Mutants of a three-helix minibinder against a CZB domain

The target is a CZB domain-containing protein from an unclassified Sulfuricurvum; CZB domains are zinc-binding domains found in many bacterial chemoreceptors and other signalling proteins. The binder is a minibinder of 93 residues.

Target sequence: MFKSNAYKSIVNGEKETEFSDHHNCRLGQWYDGGVGHDRFGHLGSFKPMEKPHEVVHKMVHTNMVFIEGEDRSIEHQEEVLNNFKTMEDASHELFGLLDNLIKESEDDLMKRANLA

Starting binder sequence: NLISLAEEAKKEYKEGKKEWNKKVDKLLKKSSDDDDDDDDKKGKKKKFKKILKERAKRYKAELVYLELKLMIQAGNIPDSEVIEELIDLIKDF

Co-folded model of the target and the binder:
């Protein structure tokens, strides 16, 4: 929804929602001190997730500046499209790290089972 | 079966991402080459909005792919409740 709302906001020329920073969204709360931190915080792919997650939020916020004023996003379309491309690359990196995190969690659980 | 659904969703995700990247790259190329053409500016405005609308619609297909992938991987983790929460968090993202 966060990414989809960002695209819709540019198309409609008005914010579809209030866009949080990466600490105050549901995923950020899960990461900072929620279940994600408690269960996965020790795994190698956990800490590297923060930067790409932050980049997604920052690129959305940067593009929301272009909603102000008529046709501002169209006049700056190269910058808007490049920022969304950067956002999508960061999102792809974040999801790749989530895949690694799950695999690392599986390996950790298998090691514990073998020690028991 | 879940594995067959995951492979179909993966194919749809890859095709959608490739198409969107191609359209974005075309727009970025034209923007650097074209100056002072009023008819071209009107065409660029239409293409710009079309690409963003298409991406907003296709985002759901990417979520389905990620959800299926995580569900398959979570089948090997005893604490599925944590993974189900992660899937829900990614759907909101």
């Amino acid at each position: 929804m966060f990414k989809s709302n960002a695209y819709k906001s540019i198309v409609n020329g008005e914010k579809e929602t209030e866009f949080s920073d990466h600490h105050n969204c549901r995923l950020g709360q899960w990461y900072d001190g929620g279940v994600g931190h408690d269960r996965f915080g020790h795994l190698g792919s956990f800490k590297p997730m923060e930067k790409p997650h932050e980049v997604v939020h920052k690129m959305v916020h940067t593009n929301m500046v272009f909603i102000e004023g008529e046709d501002r996003s169209i006049e700056h379309q190269e910058e808007v499209l490049n920022n969304f491309k950067t956002m999508e690359d960061a999102s792809h990196e974040l999801f790749g790290l989530l895949d690694n995190l799950i695999k690392e969690s599986e390996d950790d659980l298998m090691k514990r089972a073998n020690l028991a | 079966n879940l594995i067959s659904l995951a492979e179909e969703a993966k194919k749809e995700y890859k095709e959608g991402k490739k198409e969107w990247n191609k359209k974005v790259d075309k727009l970025l190329k034209k923007s650097s080459d074209d100056d002072d053409d009023d008819d071209d500016k009107k065409g660029k405005k239409k293409k710009f909005k079309k690409i963003l609308k298409e991406r907003a619609k296709r985002y759901k297909a990417e979520l389905v792919y990620l959800e299926l992938k995580l569900m398959i991987q979570a089948g090997n983790i005893p604490d599925s409740e944590v993974i189900e929460e992660l899937i829900d968090l990614i759907k909101d993202f």

The structures and the binding effects described here all come from computer models, and none of them has been measured in the laboratory.

The binder has three helices, and all three touch the target. The site is made mostly of target helices and mixes two kinds of surface. The greasy parts include the target's Tyr7, Ile10 and Val11, then Ile74, Leu81 and Phe84, and further along Trp30, Phe95, Leu98 and Ile102. Around them sit charged residues, both basic (Lys3, Arg26, Arg39, Lys85) and acidic (Glu78, Glu88, Asp99, Glu106).

In the starting model, Trp20 and Leu28 on the binder's helix 1 face the target's Tyr7, Phe84 and Leu81. Phe48 and Leu52 on helix 2 cover the patch from Ile10 to Leu81. Val82, Leu86, Leu89 and Ile90 on helix 3 lie along Trp30, Phe40 and Leu98, and the chain ends beside the target's first residues. Each mutant below was built on the best design up to that point, called the parent.

Mutant 1 carried N76T/I77H, at the end of the binder's helix 2 and the start of the loop after it. In the parent, Asn76 lay against the target's Glu106, and Ile77 against Ile102 and Glu106. The pair is predicted to improve binding, and it became the new parent. Thr76 formed a hydrogen bond to Glu106, while His77 formed one to Ser105 and still touched Glu106. A likely reason is that polar side chains suit this polar edge of the target better than isoleucine does, though the two substitutions were not tested apart.

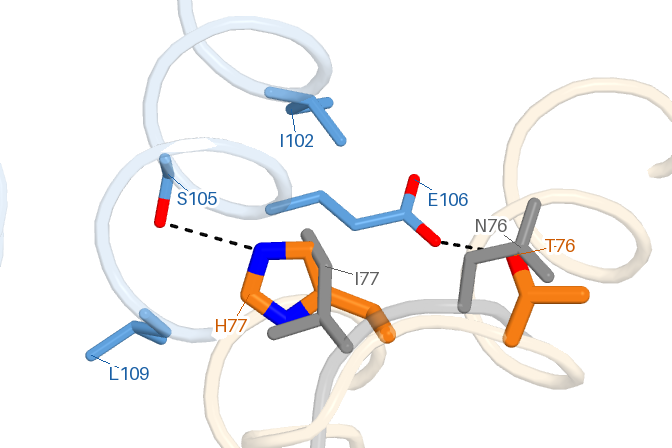
Close-up of I77H and N76T, with the old side chains in gray, the new ones in orange and the target's Ile102, Ser105, Glu106 and Leu109 in blue. Dashes in these pictures mark polar contacts in a single prediction; the text goes by what most predictions agree on, which may be fewer bonds.

Mutant 2 carried L28H/T76R. Leu28, on helix 1, packed against the target's Glu78 and Leu81, and Thr76 held its hydrogen bond to Glu106. The model gave a predicted loss, so the parent was kept. His28 made a hydrogen bond to the target's Asn82 but no longer packed on Leu81, and Arg76 formed a salt bridge with Glu106. Elsewhere, the binder's Asp25 lost its salt bridge with the target's Lys85. Giving up a greasy side chain next to Leu81 may have cost more than the new polar contacts returned, but the pair does not show which substitution did the harm.

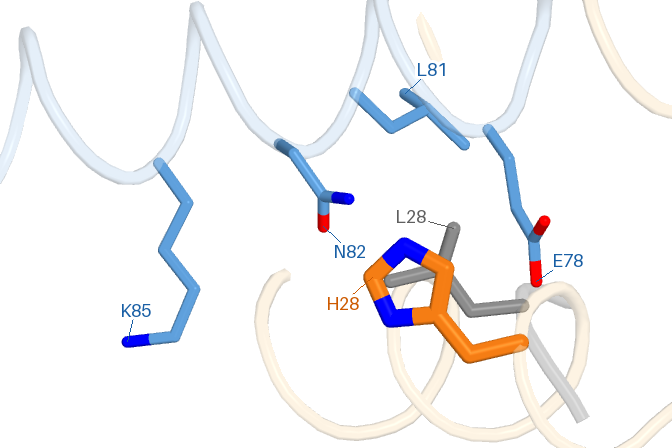
Close-up of L28H beside the target's Glu78, Leu81, Asn82 and Lys85.

Mutant 3 carried D88E/L89D, two neighbours on helix 3. Asp88 sat at the margin of the interface near the target's Arg26, while Leu89 packed on Arg26 and Trp30. Predicted binding was about the same, and the parent stayed in place. Glu88 remained marginal. Asp89 let go of Trp30 and formed a salt bridge with Arg26. The opposite charges may have made up for the lost packing. Thr76 also lost its hydrogen bond to Glu106 in this model, so the changes were not confined to helix 3.

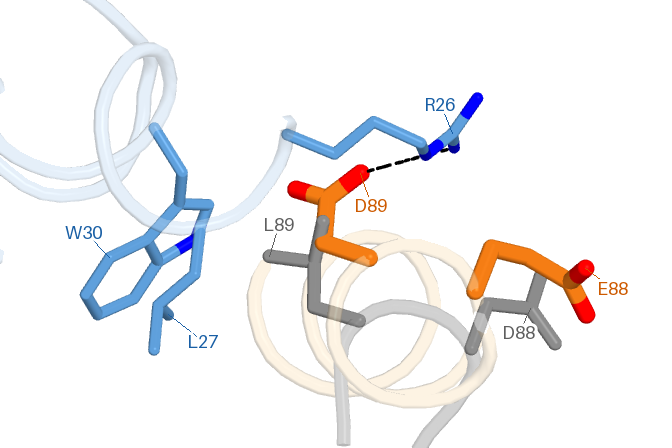
Close-up of L89D and D88E beside the target's Arg26, Leu27 and Trp30.

Mutant 4 carried F93M, at the last residue of the binder. The backbone of Phe93 was hydrogen-bonded to the backbone of the target's Phe2 and Lys3, and its ring packed among Leu27, His53, Val56, Leu94 and Phe95. This single substitution is predicted to improve binding, and it was carried forward as the new parent. Met93 kept both backbone hydrogen bonds and every packing partner except Leu94. Methionine is also large and nonpolar, which probably explains why it fits the same pocket. Why it should do better than phenylalanine is less clear from the contacts, although the binder's Lys17 also gained a salt bridge with the target's Asp89.

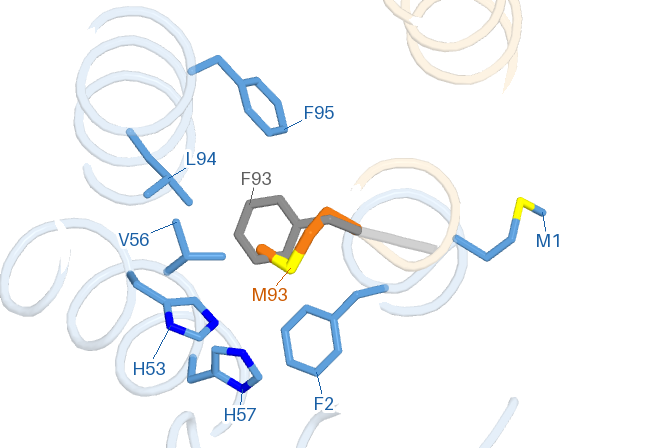
Close-up of F93M beside the target's Met1, Phe2, His53, Val56, His57, Leu94 and Phe95.

Mutant 5 carried L52D/Y59E, both on helix 2. Leu52 was buried against the target's Tyr7, Ile10, Val11 and Phe84, and Tyr59 packed on Lys3. There was no clear change in predicted binding, and the parent was retained. Asp52 kept contact with Val11 alone, and Glu59 was left with little more than a brush against Met1 and Ser4. Lys17 also lost its salt bridge with Asp89. Small gains appeared elsewhere, with the binder's Trp20 reaching Lys85 and its Lys41 and Lys44 reaching Ile74. On contacts alone a loss would have been expected, so this result remains unexplained.

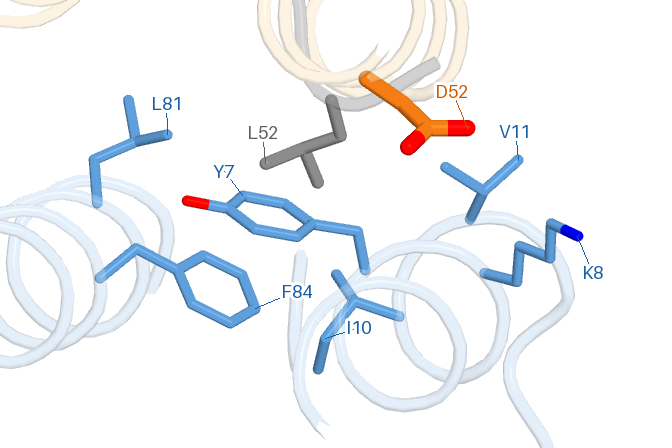
Close-up of L52D beside the target's Tyr7, Lys8, Ile10, Val11, Leu81 and Phe84.

Mutant 6 carried K53H/K91V. Lys53, on helix 2, packed on the target's Val11. Lys91, near the end of helix 3, met the target through a hydrogen bond between its backbone and that of Met1. The result was a large predicted loss, and the parent was kept. His53 hardly reached Val11, while Val91 preserved the backbone hydrogen bond. The salt bridge between Lys17 and the target's Asp89 disappeared, although Lys49 gained one with Glu70. These contacts do not account for so large a drop, and the two substitutions cannot be separated.

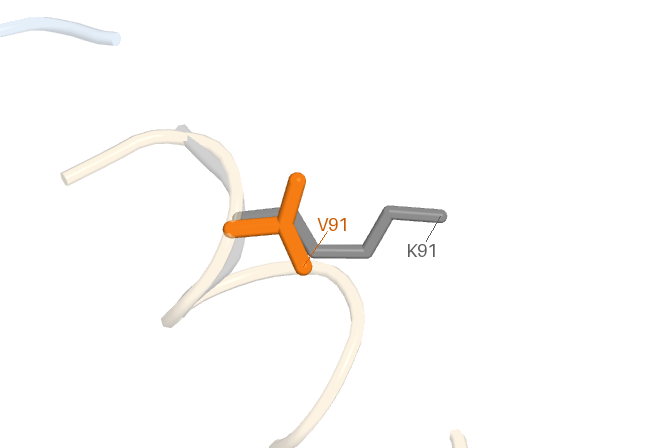
Close-up of K91V, where no target residue is close enough to be drawn.

Mutant 7 carried G43E/L52I, both on helix 2. Gly43 had no steady contact with the target. Leu52 packed on the target's Tyr7, Ile10, Val11 and Phe84. The pair brought a predicted gain and became the new parent. Glu43 also made no steady contact. Ile52 stayed on Tyr7, Ile10 and Val11 and exchanged Phe84 for Leu81, and on helix 1 the binder's Ser31 gained a hydrogen bond to Gln77. Isoleucine is as greasy as leucine and of the same size, so it is no surprise that it suits this patch. The contacts do not show how much of the gain belongs to either substitution.

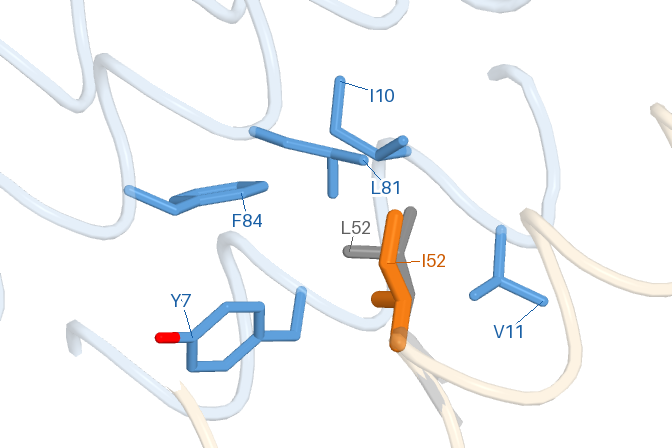
Close-up of L52I beside the target's Tyr7, Ile10, Val11, Leu81 and Phe84.

Mutant 8 carried L86I, in the middle of helix 3. Leu86 packed on the target's Trp30, Leu98 and Ile102. This one change is predicted to impair binding severely, so the parent stood. Ile86 held all three partners and added Phe40. Away from the substitution, the binder's Lys10 lost its salt bridge with Asp99, and the backbone of Tyr13 lost its hydrogen bond to His92. The local contacts give no reason for the drop; the losses on helix 1 may be part of it.

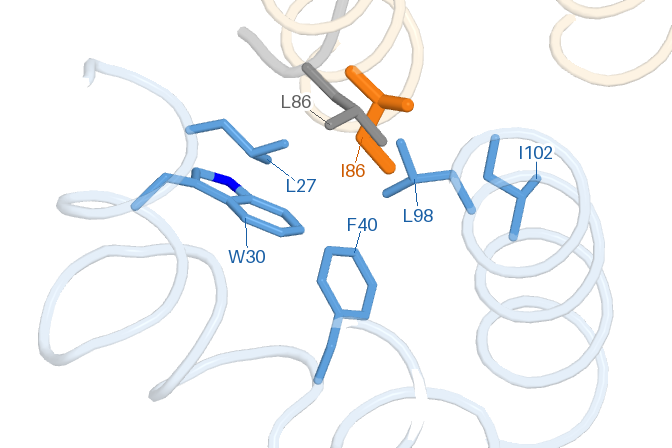
Close-up of L86I beside the target's Leu27, Trp30, Phe40, Leu98 and Ile102.

Mutant 9 carried L89M/I90T on helix 3. Leu89 packed on the target's Arg26, Leu27 and Trp30, and Ile90 on Phe95 and Leu98. The model predicted a much weaker binder, and the parent was not replaced. Met89 kept all of leucine's partners. Thr90 kept Phe95 but lost Leu98. Threonine is more polar than isoleucine, which probably suits this greasy spot less well, though the two changes were only seen together.

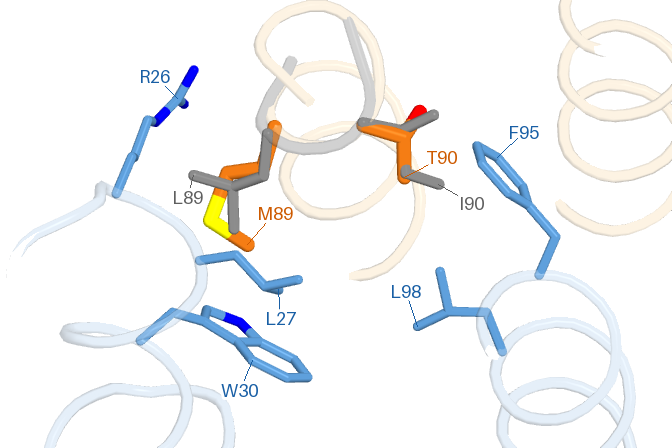
Close-up of L89M and I90T beside the target's Arg26, Leu27, Trp30, Phe95 and Leu98.

Mutant 10 carried A56H, on helix 2. Ala56 was a small residue resting against the target's Tyr7. Binding is predicted to be worse, and the parent was kept. His56 still packed on Tyr7 and added both packing and a hydrogen bond to Ser4. At the same time, the salt bridge between Lys10 and Asp99 and the backbone hydrogen bond from Tyr13 to His92 were lost. The contacts near residue 56 improved, so they do not explain the result.

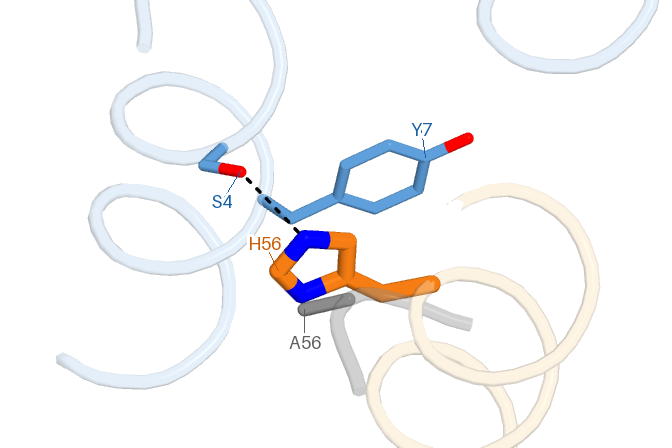
Close-up of A56H beside the target's Ser4 and Tyr7.

Mutant 11 carried A56H/L86I, joining the substitutions of mutants 10 and 8. As before, Ala56 lay against Tyr7, and Leu86 against Trp30, Leu98 and Ile102. Predicted binding came out level with the parent, which stayed as it was. His56 bonded to Ser4 and packed on Ser4, Tyr7 and Lys8, and Ile86 kept leucine's three partners. Each substitution alone had been predicted to do harm, so their effects do not simply add up. The contacts do not say why, and the verdict on either one is less certain for it.

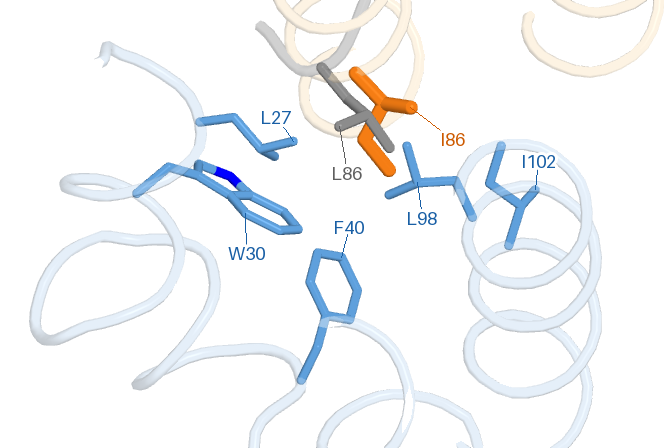
Close-up of L86I, from the mutant that also carries A56H, beside the target's Leu27, Trp30, Phe40, Leu98 and Ile102.

Mutant 12 carried W20F, on helix 1. Trp20 packed on four target residues: Tyr7, Leu81, Phe84 and Glu88. The outcome was a large predicted loss, and the parent remained. Phe20 made no steady contact with the target at all. Phenylalanine is aromatic too, but smaller, and was probably too short to fill tryptophan's place.

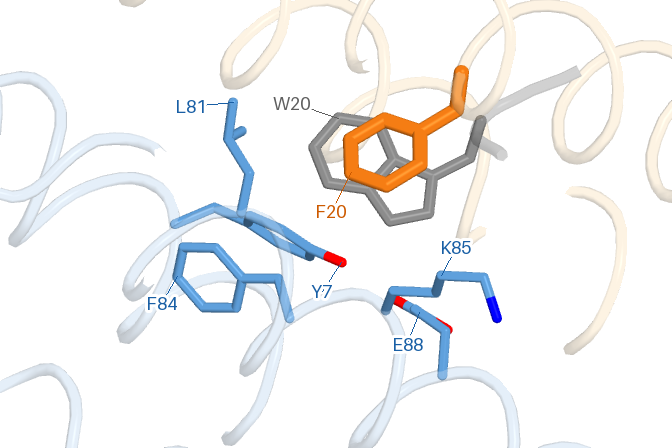
Close-up of W20F beside the target's Tyr7, Leu81, Phe84, Lys85 and Glu88.

Mutant 13 carried V82A, near the start of helix 3. Val82 packed on the target's Val35, Arg39 and Phe40. Binding is predicted to fall sharply, so the parent was kept. Ala82 touched Phe40 but no longer reached Val35 or Arg39. The smaller side chain probably left part of this greasy contact empty. Contacts on helix 1, including the salt bridge from Lys10 to Asp99, were lost as well.

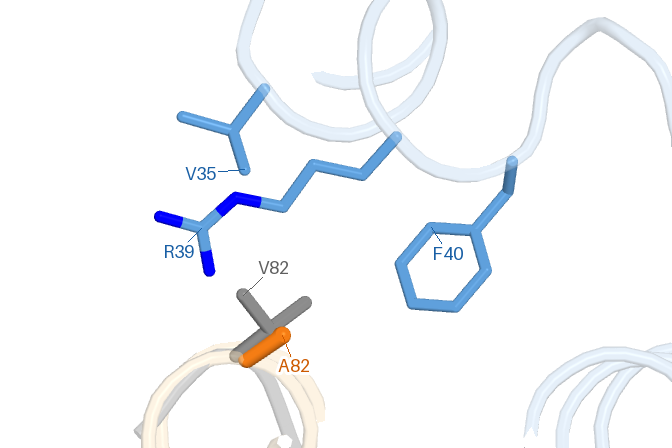
Close-up of V82A beside the target's Val35, Arg39 and Phe40.

Mutant 14 carried Y13E/F48W. Tyr13, on helix 1, packed on the target's His92 and Phe95, and its backbone was hydrogen-bonded to His92. Phe48, on helix 2, packed on Ile10, Ser73, Ile74, Gln77, Val80 and Leu81. The pair is predicted to be far worse than the parent, which was retained. Glu13 had no steady contact left. Trp48 kept all six partners and gained a hydrogen bond to Ser73. The visible damage is therefore at position 13, where a charged side chain replaced an aromatic one, but a cost from the bulkier tryptophan cannot be ruled out.

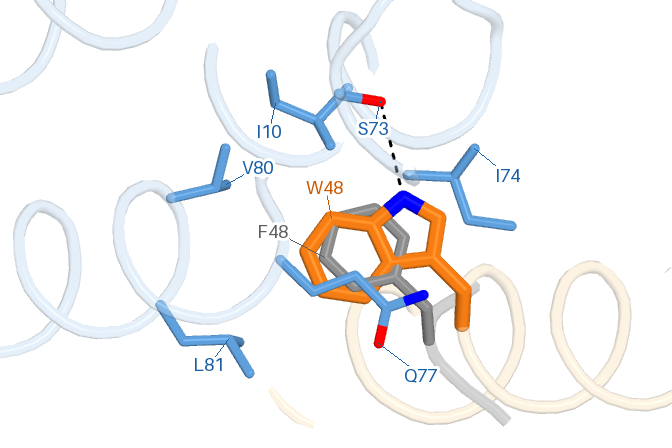
Close-up of F48W beside the target's Ile10, Ser73, Ile74, Gln77, Val80 and Leu81.

Mutant 15 carried A56S/M93D. Ala56 touched the target's Tyr7, and Met93 packed among Leu27, His53, Val56 and Phe95 while its backbone bonded to Phe2 and Lys3. A severe predicted loss followed, and the parent stayed. Ser56 still touched Tyr7. Asp93 made hydrogen bonds to His53 and His57, but it lost its packing on Val56 and Phe95 and its backbone bond to Phe2. A small charged side chain is probably a poor match for the greasy part of this pocket, although serine's share is unknown.

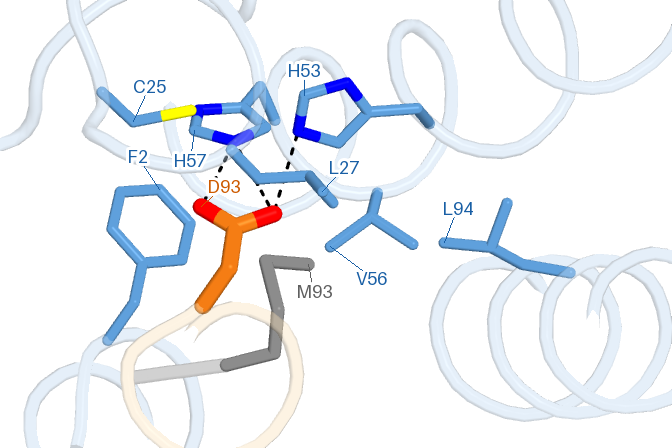
Close-up of M93D beside the target's Phe2, Cys25, Leu27, His53, Val56, His57 and Leu94.

Mutant 16 carried L66E/L86M. Leu66, on helix 2, packed on the target's Phe95, and Leu86 on Trp30, Leu98 and Ile102. The prediction was a loss, and the parent was kept. Glu66 stayed on Phe95 and added a hydrogen bond to His92, while Met86 lost Ile102. The new polar contact evidently did not rescue the design, and the fault cannot be assigned to one position.

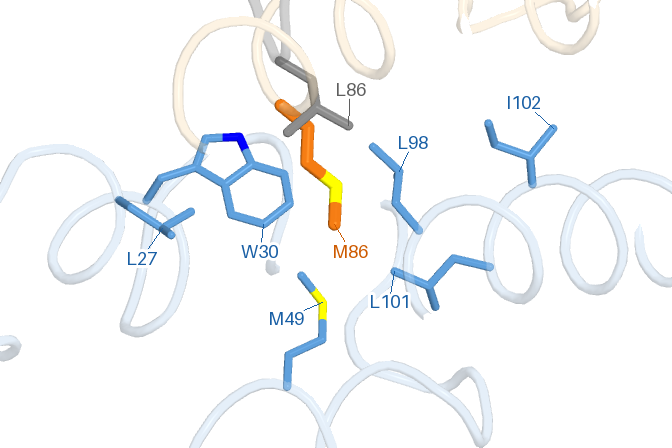
Close-up of L86M beside the target's Leu27, Trp30, Met49, Leu98, Leu101 and Ile102.

Mutant 17 carried F48Y/D88Y. Phe48 packed on the same six target residues as before, from Ile10 to Leu81, and Asp88 sat loosely near Arg26. Binding is predicted to be much poorer, and the parent was left unchanged. Tyr48 formed a hydrogen bond to Ser73 but lost Ile10. Tyr88 both packed on Arg26 and bonded to it. Tyrosine's added polarity may be unwelcome in the patch around Phe48, yet the gains at both positions leave much of this drop unexplained.

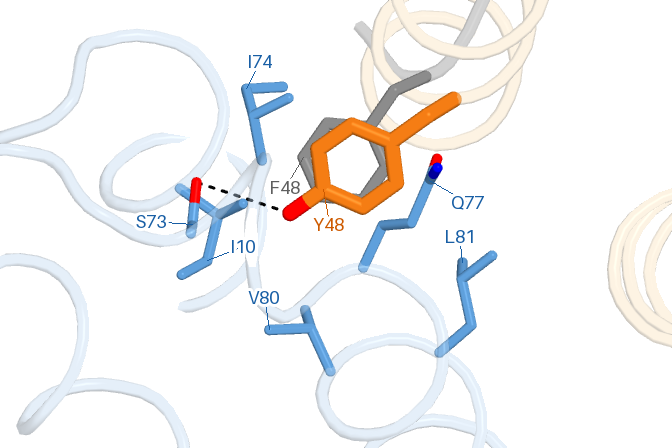
Close-up of F48Y beside the target's Ile10, Ser73, Ile74, Gln77, Val80 and Leu81.

The best design overall was therefore mutant 7. It differs from the start by G43E, L52I, N76T, I77H and F93M, and it is predicted to bind far better than the starting design.

Final binder sequence: NLISLAEEAKKEYKEGKKEWNKKVDKLLKKSSDDDDDDDDKKEKKKKFKKIIKERAKRYKAELVYLELKLMIQAGTHPDSEVIEELIDLIKDM

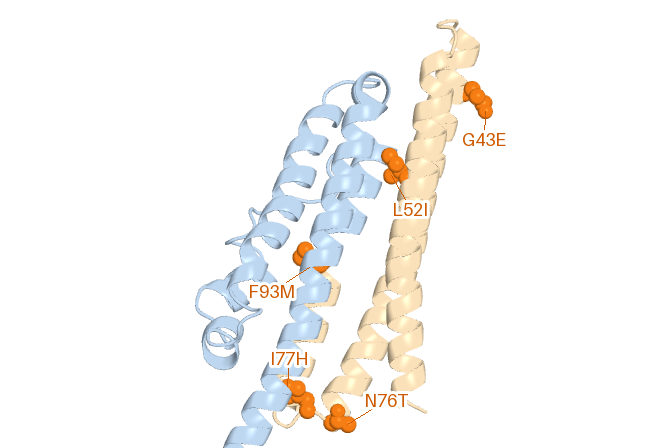
The whole final complex, with the target in pale blue, the binder in pale orange and the side chains that differ from the start shown as orange spheres.

What this target wants from a binder

The predictions favor a greasy core with polar contacts at its edge. On helix 1, position 20 calls for tryptophan, since phenylalanine alone lost every contact there. On helix 3, position 82 needs at least the bulk of valine to cover the target's Val35, Arg39 and Phe40. These are the clearest lessons, because each came from a single substitution with a large effect and a visible loss of contact.

Other positions point the same way with more doubt. Phenylalanine at 48 was never bettered, but tryptophan and tyrosine were each tried alongside another change. At 52, isoleucine belonged to a winning pair, while aspartate belonged to a pair that changed little, so a greasy residue is favored there but not shown to be essential. Leucine at 86 is the safer choice, although isoleucine was harmful alone and neutral beside A56H. Position 56 favors alanine, with the same caution. At 89, leucine makes good contacts, but aspartate facing the target's Arg26 was tolerated in a pair.

At the end of the chain, position 93 favors a large nonpolar side chain, with methionine ahead of phenylalanine and aspartate a likely mistake. Around the target's Ser105 and Glu106, polar residues such as Thr76 and His77 are favored. Elsewhere, a new hydrogen bond or salt bridge was often not enough to offset a loss, so it is best to avoid trading greasy contacts for polar ones in the core.